# Fitting a minibinder to a Pseudomonas transcriptional regulator

An arginine reaches out from a helix of the target, a helix-turn-helix transcriptional regulator from Pseudomonas, and meets three binder side chains at once: a histidine, a glutamate and a methionine. Beside it, a target strand pairs with the second strand of the 64-residue minibinder.

The target sequence: MKRVAYASVDLRRVAPDAPLQRLRAVPASAPQTLAIEDDLLLLRLDASHSGTGVQRTCELLGGPLLCLTFLEQGHVQYADRKGRCWRFEAGQSIAQLLHAPQQASRFRFGRGACGLHLLVGERTLRRYLGDQQAWRLLNCQGEAPLLQHATSRDACSHVQALATRLAQGQCAPLDTHLHVLNLLSHPLRQLAVSSQATPLLPAAQVKRLEQARQLLHDELDQPLTVALLCRRVGLSAAKLKQGFHALFDTTPYRMLLELRMRRALVLLQEGCQVAQVAYRVGYSHPSNFSAAFSGYFGFAPKEVGKRGAVPT

The starting binder: GVRHVALSYENYPSEEAFIAQTKRDIREAIRDGNDAIEFMVYEEDLPIVAKAVDEFFEEERRAQ

In silico complex, binder last:
Amino acid sequence: MKRVAYASVDLRRVAPDAPLQRLRAVPASAPQTLAIEDDLLLLRLDASHSGTGVQRTCELLGGPLLCLTFLEQGHVQYADRKGRCWRFEAGQSIAQLLHAPQQASRFRFGRGACGLHLLVGERTLRRYLGDQQAWRLLNCQGEAPLLQHATSRDACSHVQALATRLAQGQCAPLDTHLHVLNLLSHPLRQLAVSSQATPLLPAAQVKRLEQARQLLHDELDQPLTVALLCRRVGLSAAKLKQGFHALFDTTPYRMLLELRMRRALVLLQEGCQVAQVAYRVGYSHPSNFSAAFSGYFGFAPKEVGKRGAVPT
Amino acid sequence: GVRHVALSYENYPSEEAFIAQTKRDIREAIRDGNDAIEFMVYEEDLPIVAKAVDEFFEEERRAQ
């Protein structure tokens, strides 16, 4: 198990004649963070630090997260991008899906709010739910809490034990892992049941939609149409479009554009000529490629290397 | 404002690569007018971050 630290540098004193303590550790009372696994983190919920800690964890792990919140005191508010608001009260357990670090900045922590966050990445979700259920969970749409309920008495005891272990830093790894697994058990079981109760696409249809996505990846340089994809994977156009919205939150054409533009950026960064890049990503005319690239990135292909925008 | 950066040493092929990235993050924060940069790292990686920070400011001092 690895402890996570926060350390800061004051940049206002970059002047050459002002030598200063450069790296300052966050005070010992700062939010305590423990990495149980590479993608399973335990954070102390504290009104002064929790929004920042959750955001940094999303950035550290680079992928979508299941955020479990066990609120012991105070209240927390969350507002989605559409302006819908939820209020979380002391004694509640909440499960939310975070697709981007910016979602963490929309938490508002009331004075004296405290508890725990348990942040669960894709690998851990796949381990405990299986591949299909983890994939379904991570592709849920919207920002509404997936679960919000009273924390059971048993869960409260595990929360208290983990809070103590975070403060002491001297807990046995096995005992800590057992407490974390106990906190995961109920939420993951409930989320698996909810996924099964939600209307799901037939397994055969999901497989064909994944095949269509793979064709877009593998043949992005070809003249791909919805009609061609439908023939290749054996779906109607309606099912293909509905399925892309349901599984991937996009359209086939938008996905193809994104794949082509990302590939183009890599090729331009490698020094390939603009016209050659256009042909290699499936455009018949370099001028059409340049227009699409500029519309997608906001800068011309010639400007690659002068701008810092690089997808990961 | 404060820039927040998460770094993991294991994602880099060498200490030199990690240090180079840490220095780039500091330069970007200064360029963008941030008042501070805050690192989220594993505790075991703090010494390498401290080394990178010290090297950055020594280099800045000599260049001026």

Every structure and every effect on binding here is computed rather than measured, with each verdict resting on how a structure prediction model rates the interface. Each step makes one mutation in the best design so far and is compared with that design.

## The two strands and the second helix

Step 1, A36I, is predicted to be neutral. The alanine, on the binder's second strand, only grazes the target's V9, D10 and L11. Isoleucine brushes the same residues plus S8, so its extra carbons appear to find little to grip. The starting design stays.

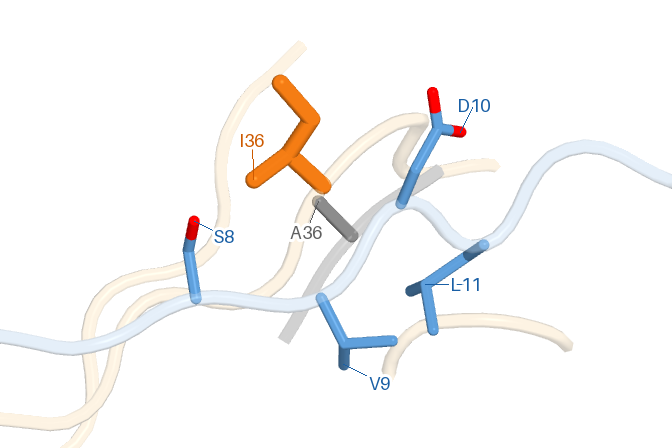
A36I, with the old side chain in gray, the new one in orange and target residues S8, V9, D10 and L11 in blue. In every panel, a dashed line is a polar contact in that particular model; the text goes by what most predictions agree on, which may be fewer bonds.

In step 2, A50F leaves computed binding about where it was. This alanine on the second helix lightly touches the target's L23, while phenylalanine reaches the target's A7 and A25. The binder's D54 also gains a salt bridge to the target's R22. The added contacts bring no clear advantage, and alanine is kept.

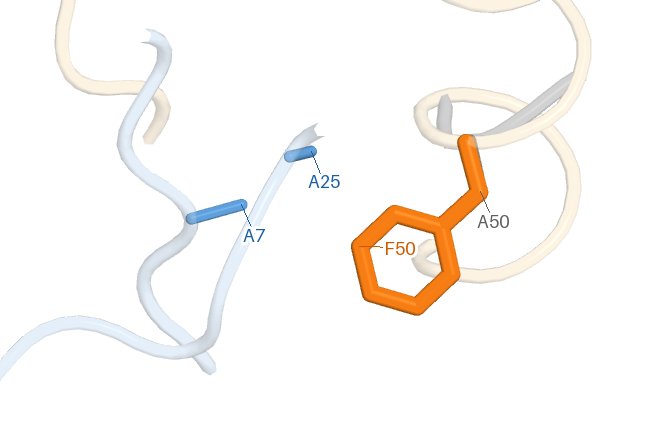
A50F beside target residues A7 and A25, with the old binder laid onto the new pose.

Step 3 makes A6G on the first strand, and it scores above the starting design. Alanine rests against the target's E59 and L60, whereas glycine makes a backbone hydrogen bond to E59. Losing the methyl group may let the main chain approach the target helix. The binder's E10 also no longer sits close to the like charge of the target's D38. A6G is carried forward.

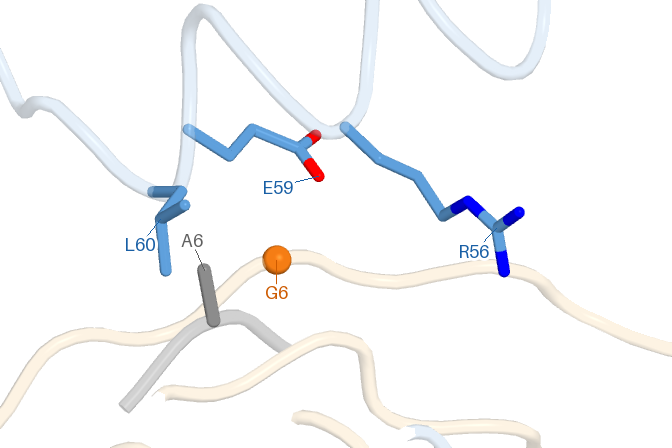
A6G with target residues R56, E59 and L60.

V41Y, in step 4, makes no real difference to the prediction. Both residues hold the second strand to the target's A5 through a backbone hydrogen bond, and tyrosine adds packing against the target's A5, Y6 and A7. The main chain may be what matters here. Valine stays.

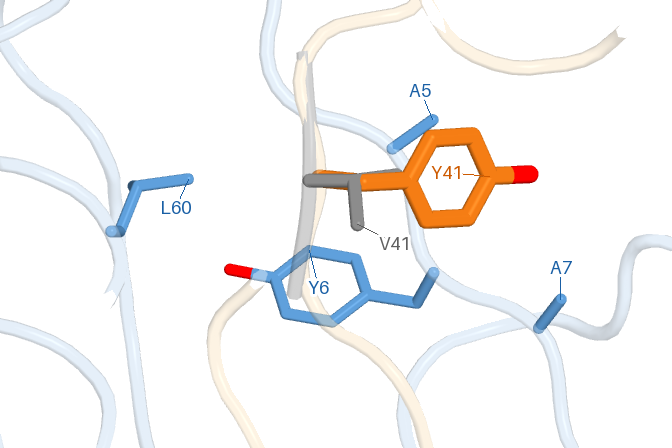
V41Y near target residues A5, Y6, A7 and L60, with the old binder superimposed.

Step 5, E38L, is predicted to be deleterious. On the second strand, the glutamate lies against the target's Y6 and S8 and forms a salt bridge with its arginine, R56. Leucine keeps that packing and adds the target's V26, but cannot pair with a charge. The hydrogen bond from the binder's H4 to R56 goes too. The arginine's loss of polar partners is the likely cost, and the mutation is dropped.

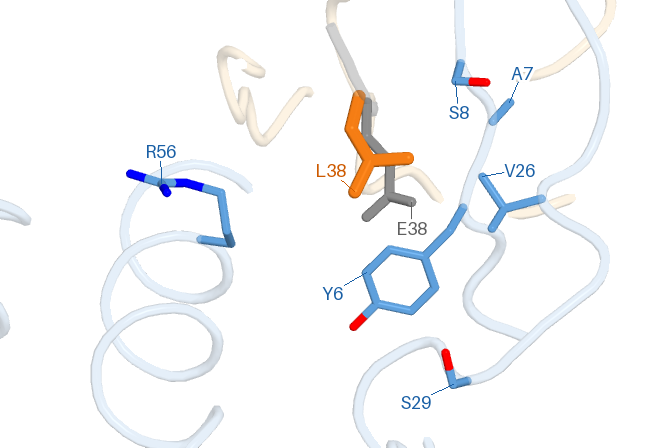
E38L among target residues Y6, S8, V26 and R56.

With D54E in step 6, computed binding goes up. The aspartate on the second helix only skims the target's L20 and R22, and the glutamate, one carbon longer with the same charge, has no lasting contact with the target. The binder's A50 now settles against the target's L23, but the contacts do not clearly explain the gain. D54E joins A6G in the best design so far.

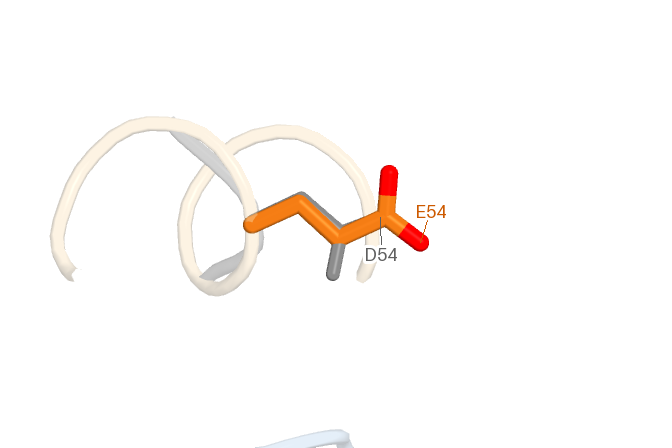
D54E with the old binder superimposed and no target residue near enough to draw.

Step 7, M40G, is expected to give a far weaker binder. From the second strand, methionine spans V4 and Y6 on the target's strand and R56 and L60 on its helix. Glycine retains only glancing contacts, and the binder's H4 and G6 lose their hydrogen bonds to that helix. The long, flexible side chain probably fills the space between strand and helix and steadies its neighbours, so it stays.

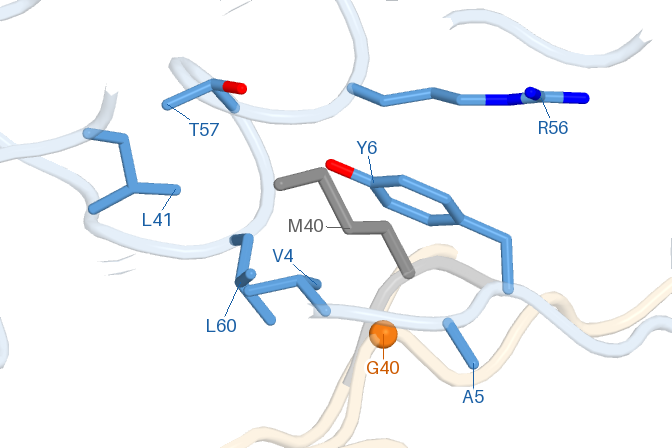
M40G with target residues V4, Y6, R56, T57 and L60.

G6R, in step 8, scores far below the best design so far. The glycine's backbone bond to the target's E59 disappears, and arginine instead touches the target's L60 and makes a salt bridge and a hydrogen bond with its D38. The pose shifts, and the binder's H4 loses its hold on the target's T52 and R56. Since glycine also beats alanine, this spot seems to have little room for a side chain. Glycine remains.

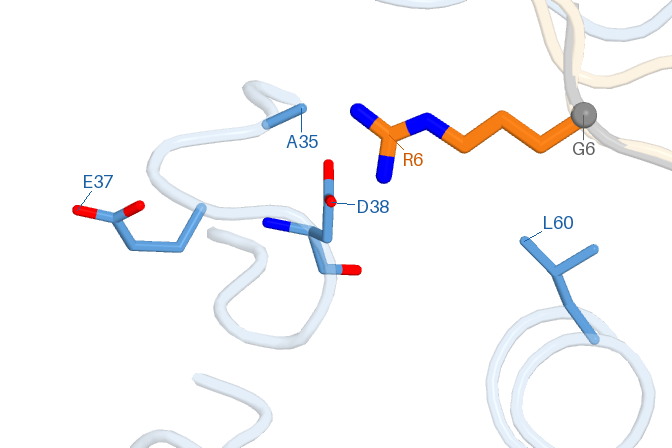
G6R near target residues A35, E37, D38 and L60, with the old binder laid onto the new pose.

Step 9 is V53D, and computed binding goes down. Valine on the second helix nestles against the target's V9 and R22. Aspartate still touches V9 and adds a hydrogen bond to the backbone of the target's L23, but the binder's A50 and F57 lose contacts with the target's L23 and Q21, respectively. Putting a charge in this largely greasy patch probably costs more than the bond repays. Valine is kept.

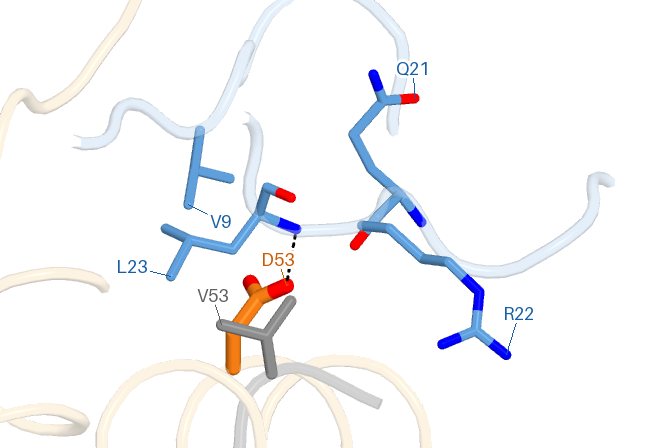
V53D with target residues V9, Q21, R22 and L23.

## The loop after the first strand and the target's N-terminus

Step 10, S8L, is predicted to be strongly deleterious. Both serine and leucine at this loop position lean on the target's L60. With leucine, however, the binder's G6 loses its bond to the target's E59, its Y42 leaves L60, and its E10 again comes near the target's D38. The larger side chain seems to disturb the fit around it, and serine stays.

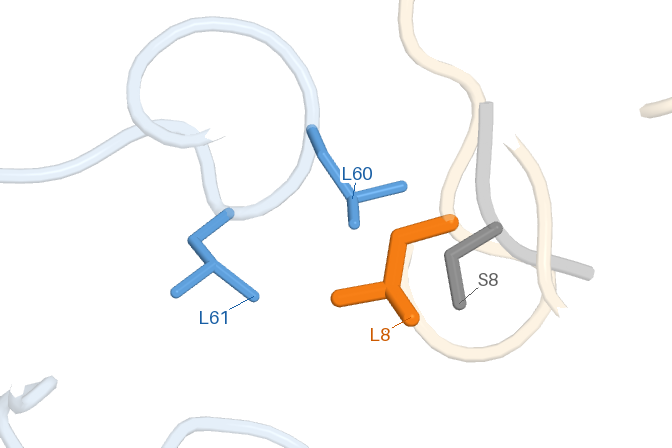
S8L beside target residues L60 and L61, with the old binder superimposed.

After N11W in step 11, the design is much less likely to bind, by the model. The loop asparagine hydrogen bonds to the backbone of the target's L60 and L61. Tryptophan keeps those bonds and adds packing on the target's L61 and G62, while the binder's E44 loses its packing against the target's K2. These small changes do not account for so large a fall. Asparagine is retained.

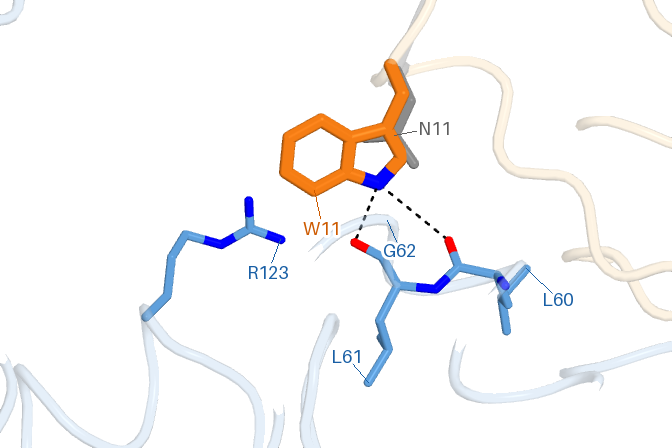
N11W with target residues L60, L61, G62 and R123, and the old binder overlaid.

In step 12, E44Y sends computed binding sharply down. Near the start of the second helix, glutamate lies along the target's K2 and forms a salt bridge with it. Tyrosine still touches the lysine and hydrogen bonds to it, but carries no charge, and the binder's E38, F39 and V53 each lose some packing. The charge pair appears to matter here, so glutamate stays.

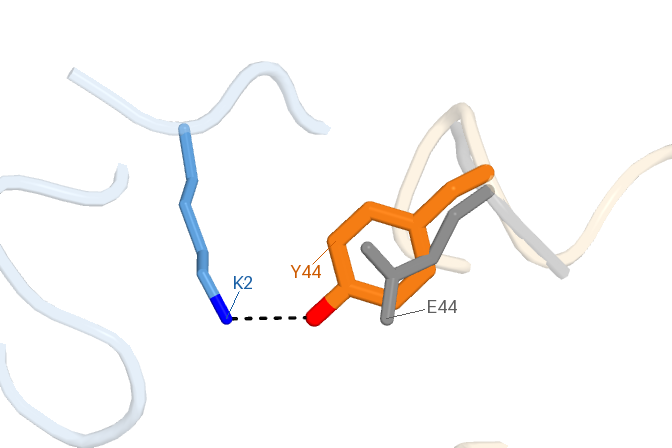
E44Y next to target residue K2, with the old binder overlaid.

Step 13, E10K, is predicted to be beneficial. The loop gives up its own salt bridge to the target's K2, and the new lysine hydrogen bonds to the backbone of the target's L61. The binder's E38 also gains a hydrogen bond to the target's S29. Lysine may anchor the loop at the end of the target helix, where backbone carbonyls welcome a positive charge, while the binder's E44 still pairs with K2. E10K is carried forward with A6G and D54E.

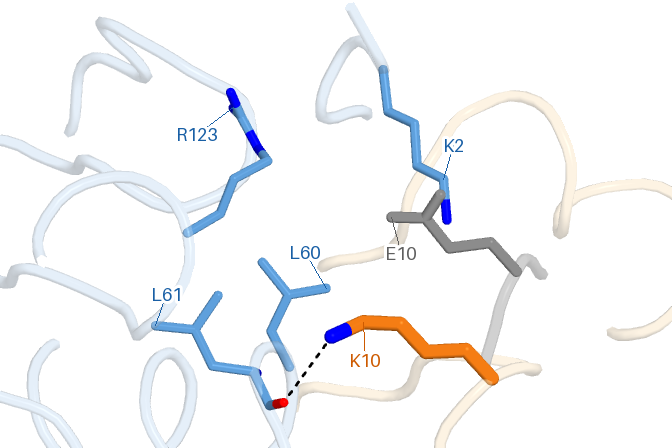
E10K with target residues K2, L60, L61 and R123.

## Across the helix, loop and central strand

F57L, in step 14, is expected to make a weaker binder. Phenylalanine on the second helix covers the target's V9 and Q21. Leucine keeps Q21 but trades V9 for the target's V14 and L20. Meanwhile the binder's F39 and V49 come away from the target's L23, and its V53 from the target's R22. The aromatic ring may keep this whole patch seated, and it is retained.

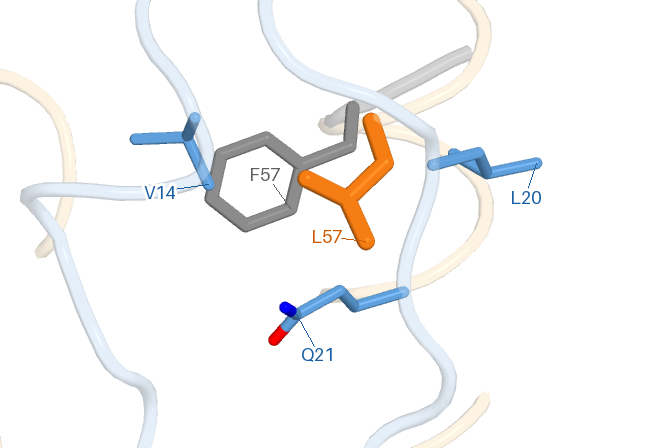
F57L near target residues V14, L20 and Q21, with the old binder superimposed.

Step 15, S8W, scores below the best design so far. By now the serine both touches the target's L60 and hydrogen bonds to its backbone. Tryptophan spreads over the target's V4, D38, L41 and L60 and bonds to the D38 backbone, but the binder's G6, N11 and E38 each lose a hydrogen bond. As with leucine, bulk here seems to come at the neighbours' expense. Serine stays.

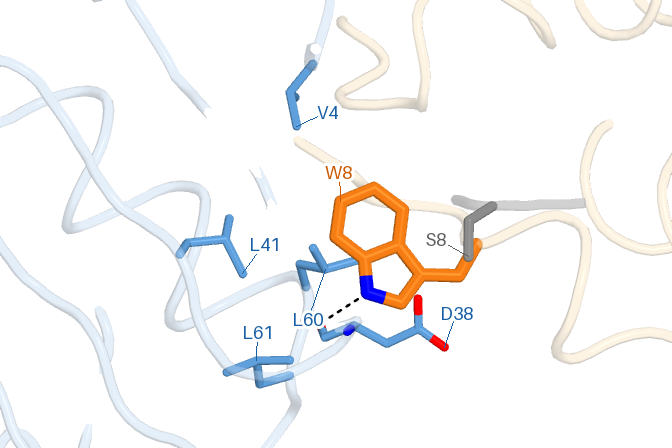
S8W among target residues V4, D38, L41, L60 and L61.

With E38W in step 16, computed binding drops steeply. Tryptophan keeps the contacts with the target's S8 and V26 but loses those with Y6, S29 and R56, including the salt bridge. As with leucine, the binder's H4 loses its hydrogen bond to R56 and its M40 leaves the target's L60. Both uncharged replacements point to a need for the acid, which is kept.

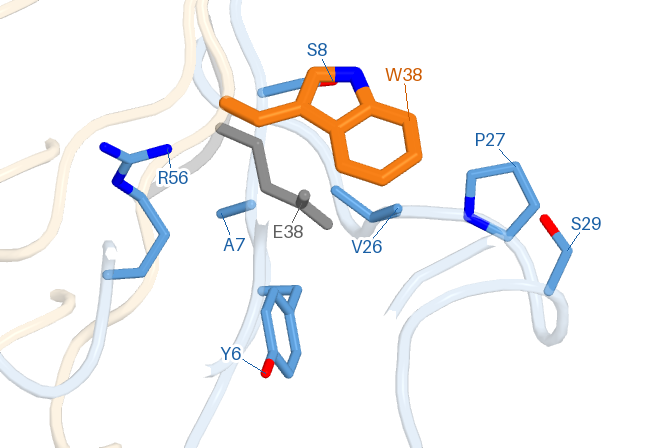
E38W with target residues Y6, S8, V26, S29 and R56.

Step 17, Y12F, is predicted to be neutral. Neither ring makes a stable contact with the target from this loop position, which may be why removing the hydroxyl matters little, even though the binder's S8 loses its hydrogen bond to the target's L60. Tyrosine stays.

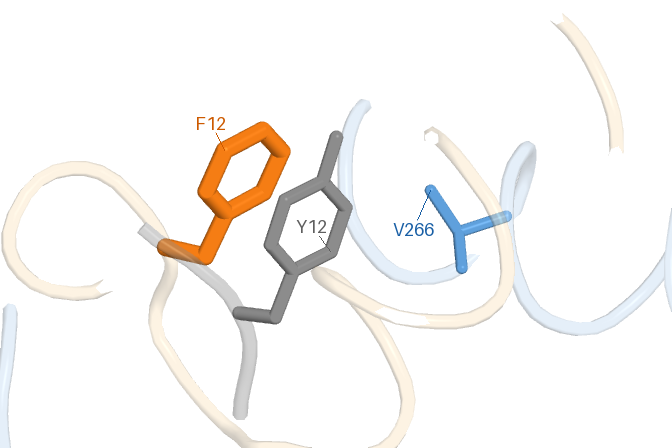
Y12F with target residue V266.

## What this target wants

The best design overall carries A6G, E10K and D54E, and it scores far above the start.

Its sequence: GVRHVGLSYKNYPSEEAFIAQTKRDIREAIRDGNDAIEFMVYEEDLPIVAKAVEEFFEEERRAQ

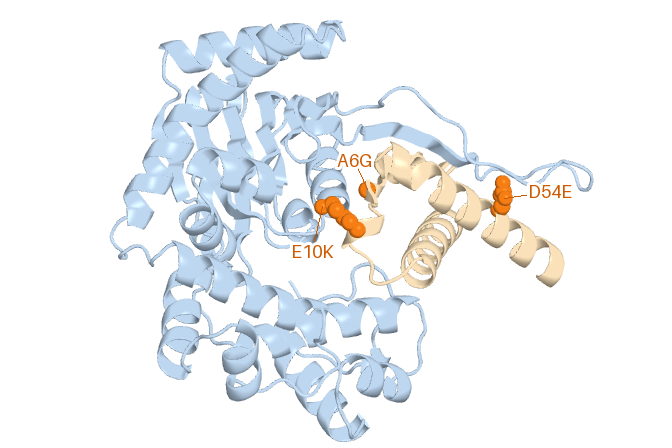
The whole final complex, with the target in pale blue, the binder in pale orange and the side chains that differ from the start as orange spheres.

The predictions favor a binder that pairs its backbone with the target's N-terminal strand through positions 37, 39 and 41, with 35 and 43 extending the pairing at either end. On that frame, they favor a long hydrophobic side chain at binder position 40, bridging the target's strand and helix, and glutamates at 38 and 44 to meet the target's R56 and K2. On the second helix, a nonpolar residue at 53 and an aromatic one at 57 suit the patch around the target's V9 and L23.

Against the target's E59 to L61, the model prefers a close, hydrogen-bonded fit: glycine at binder position 6, serine at 8, lysine at 10 and asparagine at 11. It also prefers glutamate to aspartate at 54, for reasons that remain unclear.

The changes to avoid, by these predictions, are bulk at binder positions 6, 8 and 11, an acid at 53, loss of the charge at 38 or 44, and trimming the side chain at 40 or 57. Larger side chains at 36, 41 and 50 are tolerated but bring no computed gain. A new contact here is best judged together with what the neighbouring residues give up to make room for it.